Target, an acyl carrier protein from Streptomyces (possibly one domain of it): MASSRERLVVLLVEVFEVDEQEIVPEASLGELGIDSLGALELHANIYRRWRLALEQNDAGTEMTVGEVCRRMDVAAGQMVRP

Starting binder, a nanobody (VHH) of 125 residues: QVQLVESGGGSVQAGGSLRLSCAASGKTSHIDIFGWFRQAPGKEREGVAALNRNDGSTYYADSVKGRFTVSLDNAKNTVYLQMNSLKPEDTALYYCAAAIVNDYPSLAEEDYDYWGQGTQVTVSA

The site comprises the target's helical residues Arg7, Val10, Val13, Glu14, Val15, Arg48, Arg49 and Trp50, plus Arg51, Leu52 and Met79 in loops. The nanobody meets it mainly through CDR3, with help from CDR1 and its N-terminus. Numbering is sequential along each chain, not by an antibody scheme.

All structures and binding outcomes here are computed, not measured. Each variant mutates the incumbent, the best binder so far, and is compared with it.

Problem: In the binder's CDR3, Ile100 lies against the target's Glu14 and hydrogen-bonds through its backbone to Arg49, while Asp111 forms a salt bridge with Arg48. What does p.Ile100Tyr/p.Asp111Glu do?

Solution: It is predicted to impair binding and is dropped. Tyr100 keeps the old contacts, reaches Val10 and hydrogen-bonds to Glu14; Glu111 retains the salt bridge. The contacts do not explain the setback.

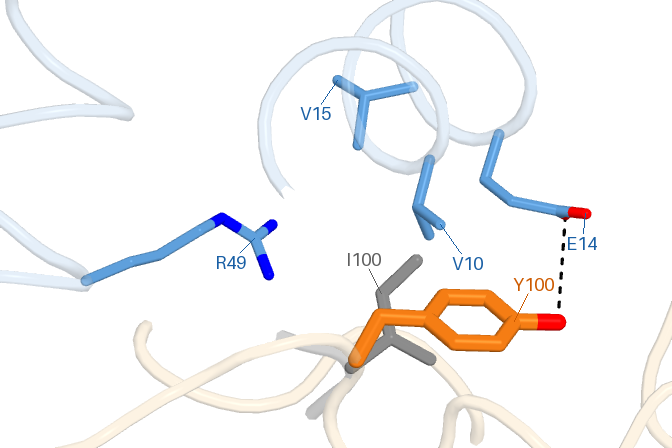
The p.Ile100Tyr mutation with target Val10, Glu14 and Arg49; in close-ups the old side chain is gray, the new one orange and the target's residues blue. Only one of the repeated predictions is pictured each time, with dashes for its possible hydrogen bonds; some don't hold up in repeat predictions, and the text doesn't count them.

Problem: Binder Asp103, in CDR3, pairs with the target's Arg7 and shares a backbone hydrogen bond with Arg49. How does the longer acid of p.Asp103Glu fare?

Solution: It underperforms in silico, so Asp103 stays. Glu103 keeps both interactions, adds a salt bridge to Arg81 and touches Trp50, while binder Val101 gains contact with Arg49. Extra contacts need not mean a better design.

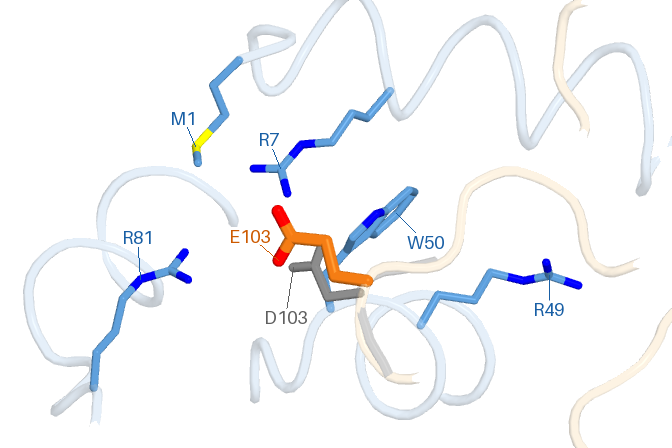
The p.Asp103Glu mutation with target Arg7, Arg49, Trp50 and Arg81.

Problem: Asn102 of CDR3 rests against the target's Arg49. What follows from p.Asn102Leu?

Solution: The calculation strongly disfavors it, and it is discarded. No reliable binding arrangement emerges. A branched, nonpolar side chain may fit poorly so close to Arg49.

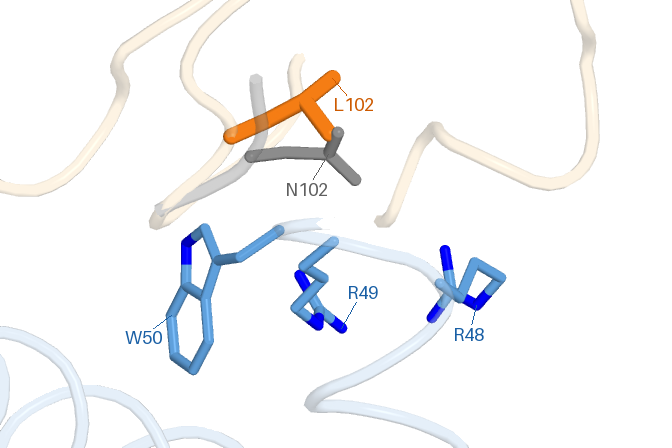
The p.Asn102Leu mutation with target Arg48, Arg49 and Trp50.

Problem: Binder Asp103 forms a salt bridge with the target's Arg7, as does Asp113, later in CDR3, with Arg49. What about p.Asp103His/p.Asp113Glu?

Solution: The pair is predicted to be very harmful and is rejected. The binder's placement becomes uncertain. Removing one charge and shifting another could disturb both pairings, but the effects cannot be separated.

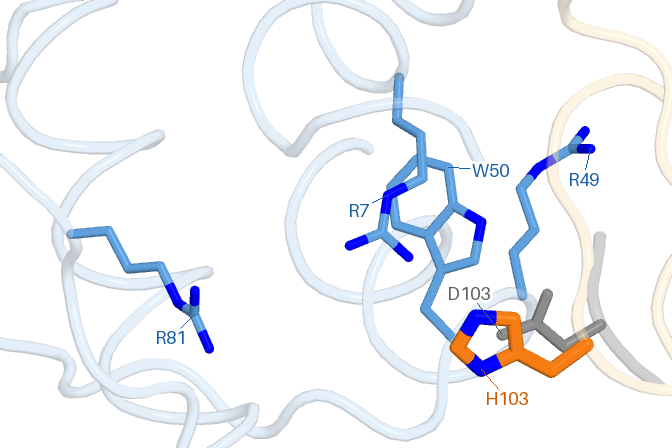
The p.Asp103His mutation with target Arg7, Arg49 and Trp50.

Problem: Beside the binder's Asp113, partner of target Arg49, Tyr114 hydrogen-bonds to target Glu14. How does p.Asp113Arg/p.Tyr114Ala compare?

Solution: It is predicted to destabilize the complex severely, leaving the incumbent in place. No dependable docking is found. Arg113 would face a like charge, and alanine lacks tyrosine's hydroxyl; either could matter.

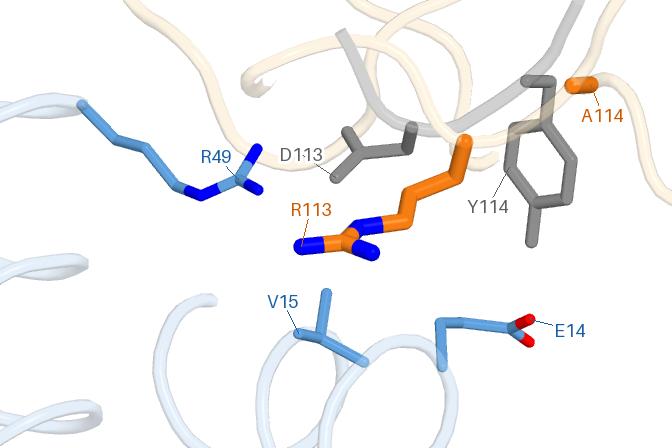
The p.Asp113Arg/p.Tyr114Ala mutations with target Glu14, Val15 and Arg49.

Problem: Binder Ile100 sits against the target's acidic Glu14, its backbone bonded to Arg49. What happens with p.Ile100Lys?

Solution: This variant falls far behind in silico and is set aside, with no trustworthy model of the complex. Lysine might seem a partner for Glu14, but it would also bring positive charge near Arg49 and give up a compact hydrophobic shape.

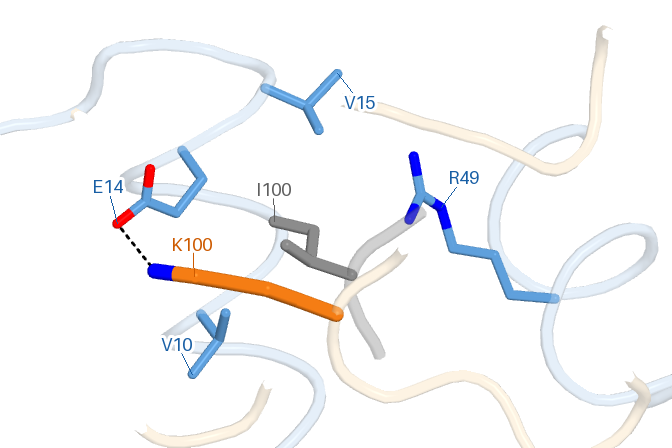
The p.Ile100Lys mutation with target Val10, Glu14 and Arg49.

Problem: Binder Asn102 touches the target's Arg49, and Asp103 pairs with Arg7. Where does p.Asn102Asp/p.Asp103Val, which moves the acid back one position, lead?

Solution: It is predicted to impair binding greatly and is not kept. The binder has no well-defined position. Net charge is unchanged, suggesting that charge placement or side-chain shape matters here.

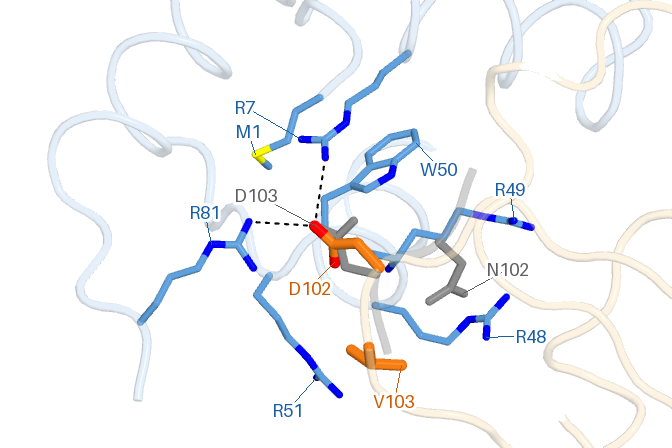
The p.Asn102Asp/p.Asp103Val mutations with target Arg7, Arg49 and Trp50.

Problem: Val101 in CDR3 nestles against the target's Val10 and Trp50, with a backbone hydrogen bond to the latter, while Asn102 contacts Arg49. What is the effect of p.Val101Glu/p.Asn102Ala?

Solution: The pair is predicted to be harmless but no real gain, so the incumbent stands. Glu101 preserves valine's contacts and adds a salt bridge to Arg7; Ala102 only grazes Arg49 and Trp50. A gain and a loss may cancel.

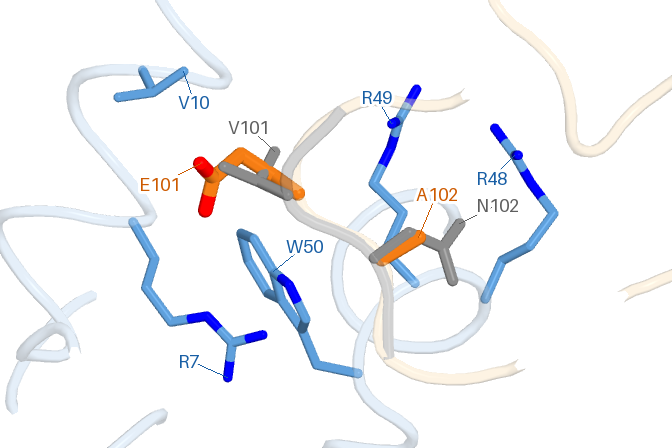
The p.Val101Glu/p.Asn102Ala mutations with target Arg7, Val10, Arg49 and Trp50.

Problem: Binder Asn102 leans on the target's Arg49. How does p.Asn102Ser perform?

Solution: It is predicted to improve binding and becomes the incumbent. Ser102 keeps that contact and adds a hydrogen bond to the Arg49 backbone. A short polar side chain probably suits this close approach.

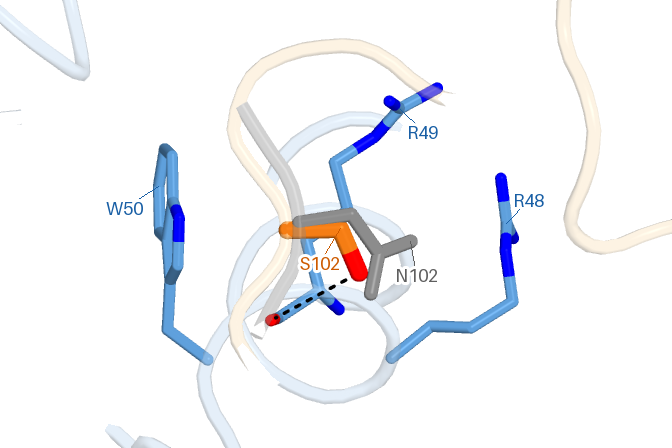
The p.Asn102Ser mutation with target Arg48, Arg49 and Trp50.

Problem: His30 in CDR1 touches the target's Val10, and Tyr104 in CDR3 lies along Arg51. What does p.His30Leu/p.Tyr104Trp bring?

Solution: The calculation disfavors it, and neither mutation is retained. Leu30 meets both Val10 and Glu14, while Trp104 stays against Arg51. No lost contact accounts for the result.

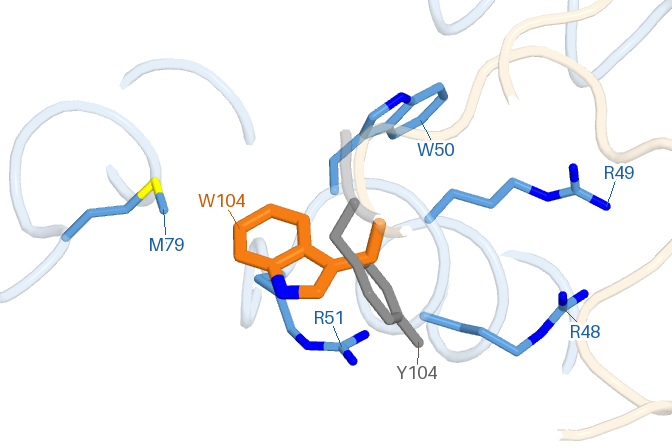
The p.Tyr104Trp mutation with target Arg49, Trp50 and Arg51.

Problem: Binder Ile100 contacts the target's Glu14 and, through its backbone, Arg49. What comes of its isomer, in p.Ile100Leu?

Solution: Predicted binding is essentially unchanged, and Ile100 remains. Leucine makes the same contacts, suggesting that aliphatic character and size matter more than the exact branching.

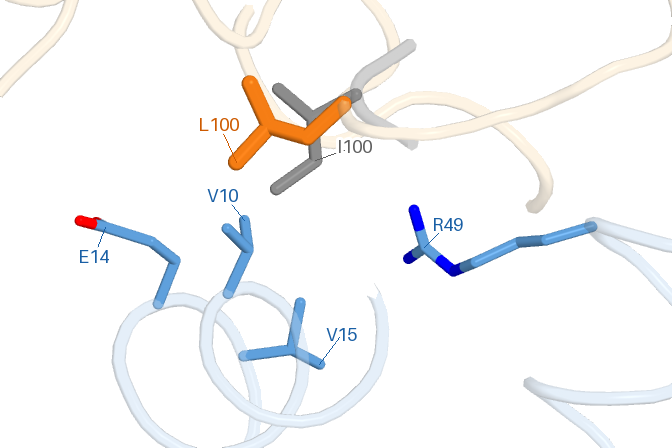
The p.Ile100Leu mutation with target Val10, Glu14 and Arg49.

Problem: Binder Asp113 is salt-bridged to the target's Arg49. How does the aromatic ring of p.Asp113Phe compare?

Solution: It is predicted to be highly harmful and is abandoned. No convincing complex results. Rings can stack with arginine, but this single mutation suggests that aspartate's short, charged side chain is hard to replace here.

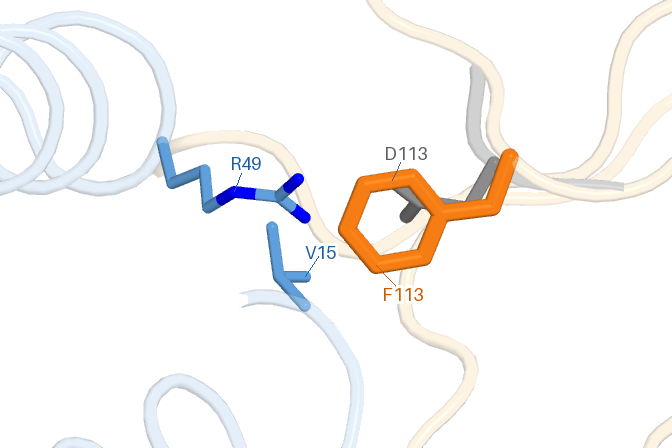
The p.Asp113Phe variant laid onto the earlier design's pose, with target Val15 and Arg49.

Problem: Binder Val101 fits against the target's Val10 and Trp50, and Tyr104 against Arg51. What results from p.Val101Leu/p.Tyr104Ala?

Solution: The variant underperforms badly in silico and goes no further. Its binding mode is unresolved. Leucine might fit awkwardly, or losing the tyrosine ring might remove needed surface.

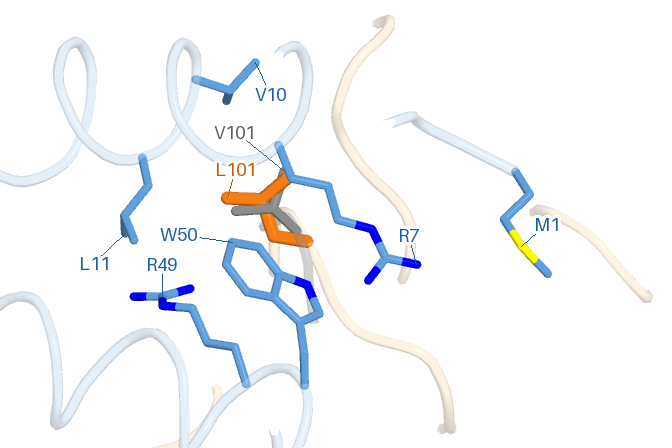
The p.Val101Leu mutation with target Val10, Arg49 and Trp50.

Problem: Binder Asp103 pairs with the target's Arg7, bonds to the Arg49 backbone and now touches Trp50; Glu110, also in CDR3, just brushes Arg48. How does p.Asp103Val/p.Glu110Tyr fare?

Solution: It is predicted to destabilize the complex markedly and is dropped. Val103 keeps the backbone bond and Trp50 contact, and Tyr110 settles against Arg48. Losing touch with Arg7 may be costly, though the change at 110 could also contribute.

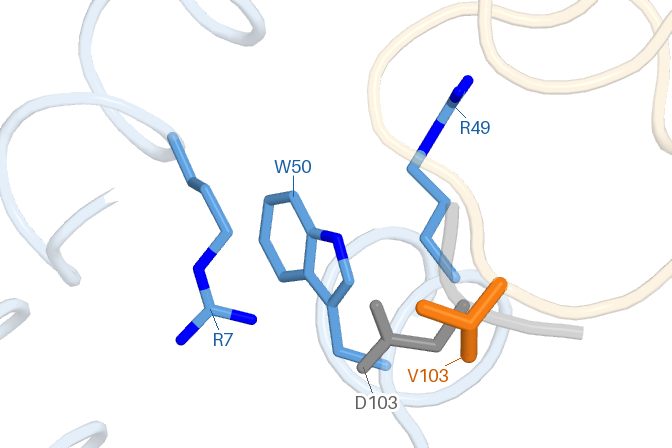
The p.Asp103Val mutation with target Arg7, Arg49 and Trp50.

Problem: Binder Asp103 engages the target's Arg7, Arg49 and Trp50, whereas Pro105 in CDR3 has no lasting target contact. What about p.Asp103Trp/p.Pro105Leu?

Solution: The pair outperforms the incumbent in silico, and both mutations carry forward. Trp103 lies against Met1, Arg7 and Trp50 and keeps the backbone bond to Arg49. Its broad ring may compensate for the salt bridge, while Leu105, still without a steady contact, could alter the loop's shape. Elsewhere, binder His30 gains a hydrogen bond to Glu14, Lys27 loses its salt bridge to that residue, and Ser102 eases away from Arg49.

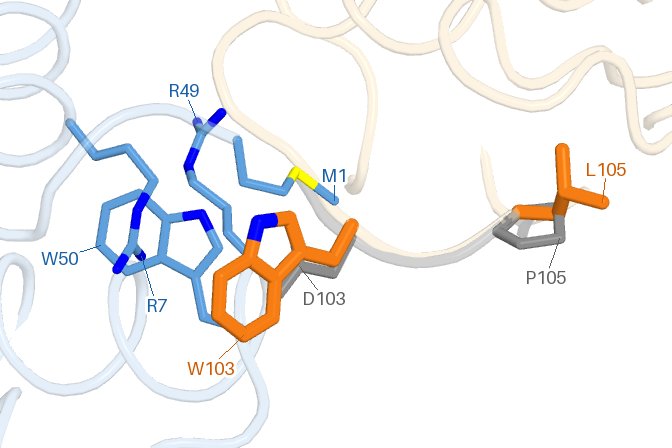
The p.Asp103Trp/p.Pro105Leu mutations with target Met1, Arg7, Arg49 and Trp50.

Problem: Binder Ser102 now only skims the target's Arg49 and Trp50, while Tyr104 spans Arg49, Trp50 and Arg51. What does p.Ser102Asn/p.Tyr104Glu do?

Solution: Strongly disfavored by the calculation, it is discarded. The binder cannot be placed reliably. Asn102 was tolerated in the starting design, so suspicion falls more on the lost ring, though neither change is isolated.

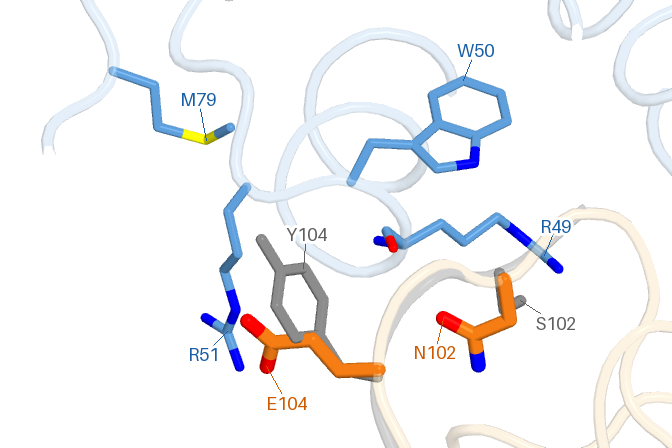
The p.Ser102Asn/p.Tyr104Glu mutations with target Arg49, Trp50 and Arg51.

Problem: Asn54 in CDR2 has no consistent target contact, and binder Asp113 pairs with the target's Arg49. How does p.Asn54Asp/p.Asp113Gln turn out?

Solution: It is predicted to impair binding sharply, so the incumbent holds. No credible bound arrangement appears. Neutral glutamine cannot form the salt bridge, a likely cause, although Asp54 is not tested alone.

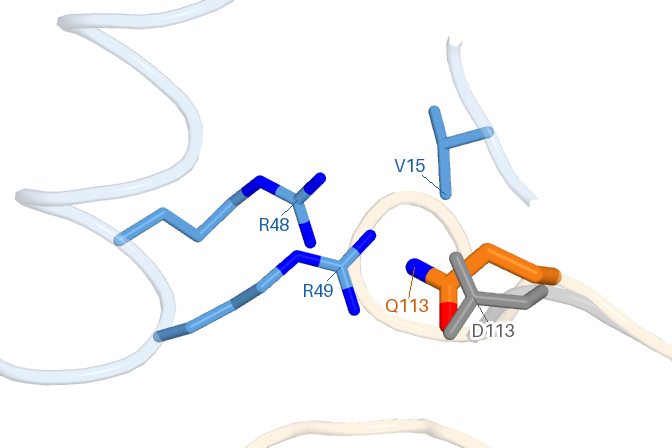
The p.Asp113Gln variant laid onto the earlier design's pose, with target Val15, Arg48 and Arg49.

Problem: Binder His30 touches the target's Val10 and hydrogen-bonds to Glu14, while Ala99 in CDR3 makes no stable target contact. What is the effect of p.His30Thr/p.Ala99Ile?

Solution: The pair is predicted to be helpful and is adopted. Thr30 keeps the Val10 contact without the hydrogen bond, and Ile99 lightly touches Arg49. The binder's Lys27 regains its salt bridge to Glu14, and its Gln1 backbone bonds to the same residue. Smaller threonine may leave them room, but credit cannot be assigned to either mutation.

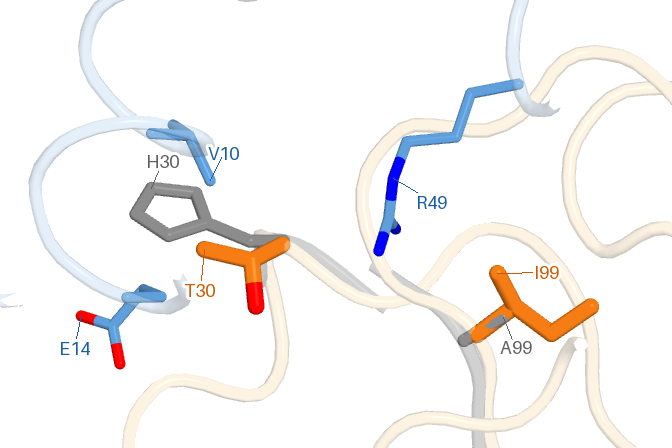
The p.His30Thr/p.Ala99Ile mutations with target Val10, Glu14 and Arg49.

The best design overall, p.His30Thr/p.Ala99Ile/p.Asn102Ser/p.Asp103Trp/p.Pro105Leu, far outperforms the start in silico and has a confidently modelled interface.

Final binder: QVQLVESGGGSVQAGGSLRLSCAASGKTSTIDIFGWFRQAPGKEREGVAALNRNDGSTYYADSVKGRFTVSLDNAKNTVYLQMNSLKPEDTALYYCAAIIVSWYLSLAEEDYDYWGQGTQVTVSA

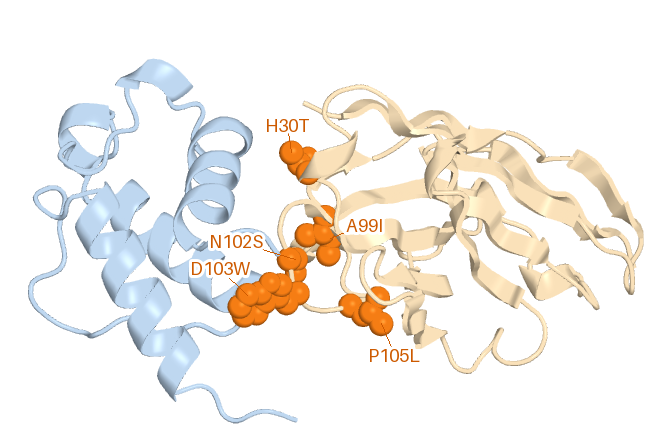
The whole final complex, with the target pale blue, the binder pale orange and side chains that differ from the start as orange spheres.

The predictions favor a CDR3 that follows the target's Arg49 and Trp50 closely, with backbone hydrogen bonds from binder positions 100, 101 and 103. They favor isoleucine or leucine at 100, and a small polar serine at 102 to reach the Arg49 backbone. Val101 covers Val10 and Trp50, though glutamate was tolerated there alongside Ala102. Trp103, introduced with Leu105, ends up against Arg7, Trp50 and Met79, and Tyr104 covers Arg49 through Arg51.

Around this core, the favored design sets Asp113 against the target's Arg49 and Asp111 against Arg48. The binder's Gln1, Lys27 and Tyr114 engage Glu14, and Thr30, introduced with Ile99, meets Val10.

The calculations argue against lysine at 100, leucine at 102 and glutamate at 103. Every variant that replaced Asp113 or removed the ring at 104 also fared far worse, although most carried a second mutation. On this arginine-rich surface, shape and the placement of charge appear to count for more than simply adding salt bridges.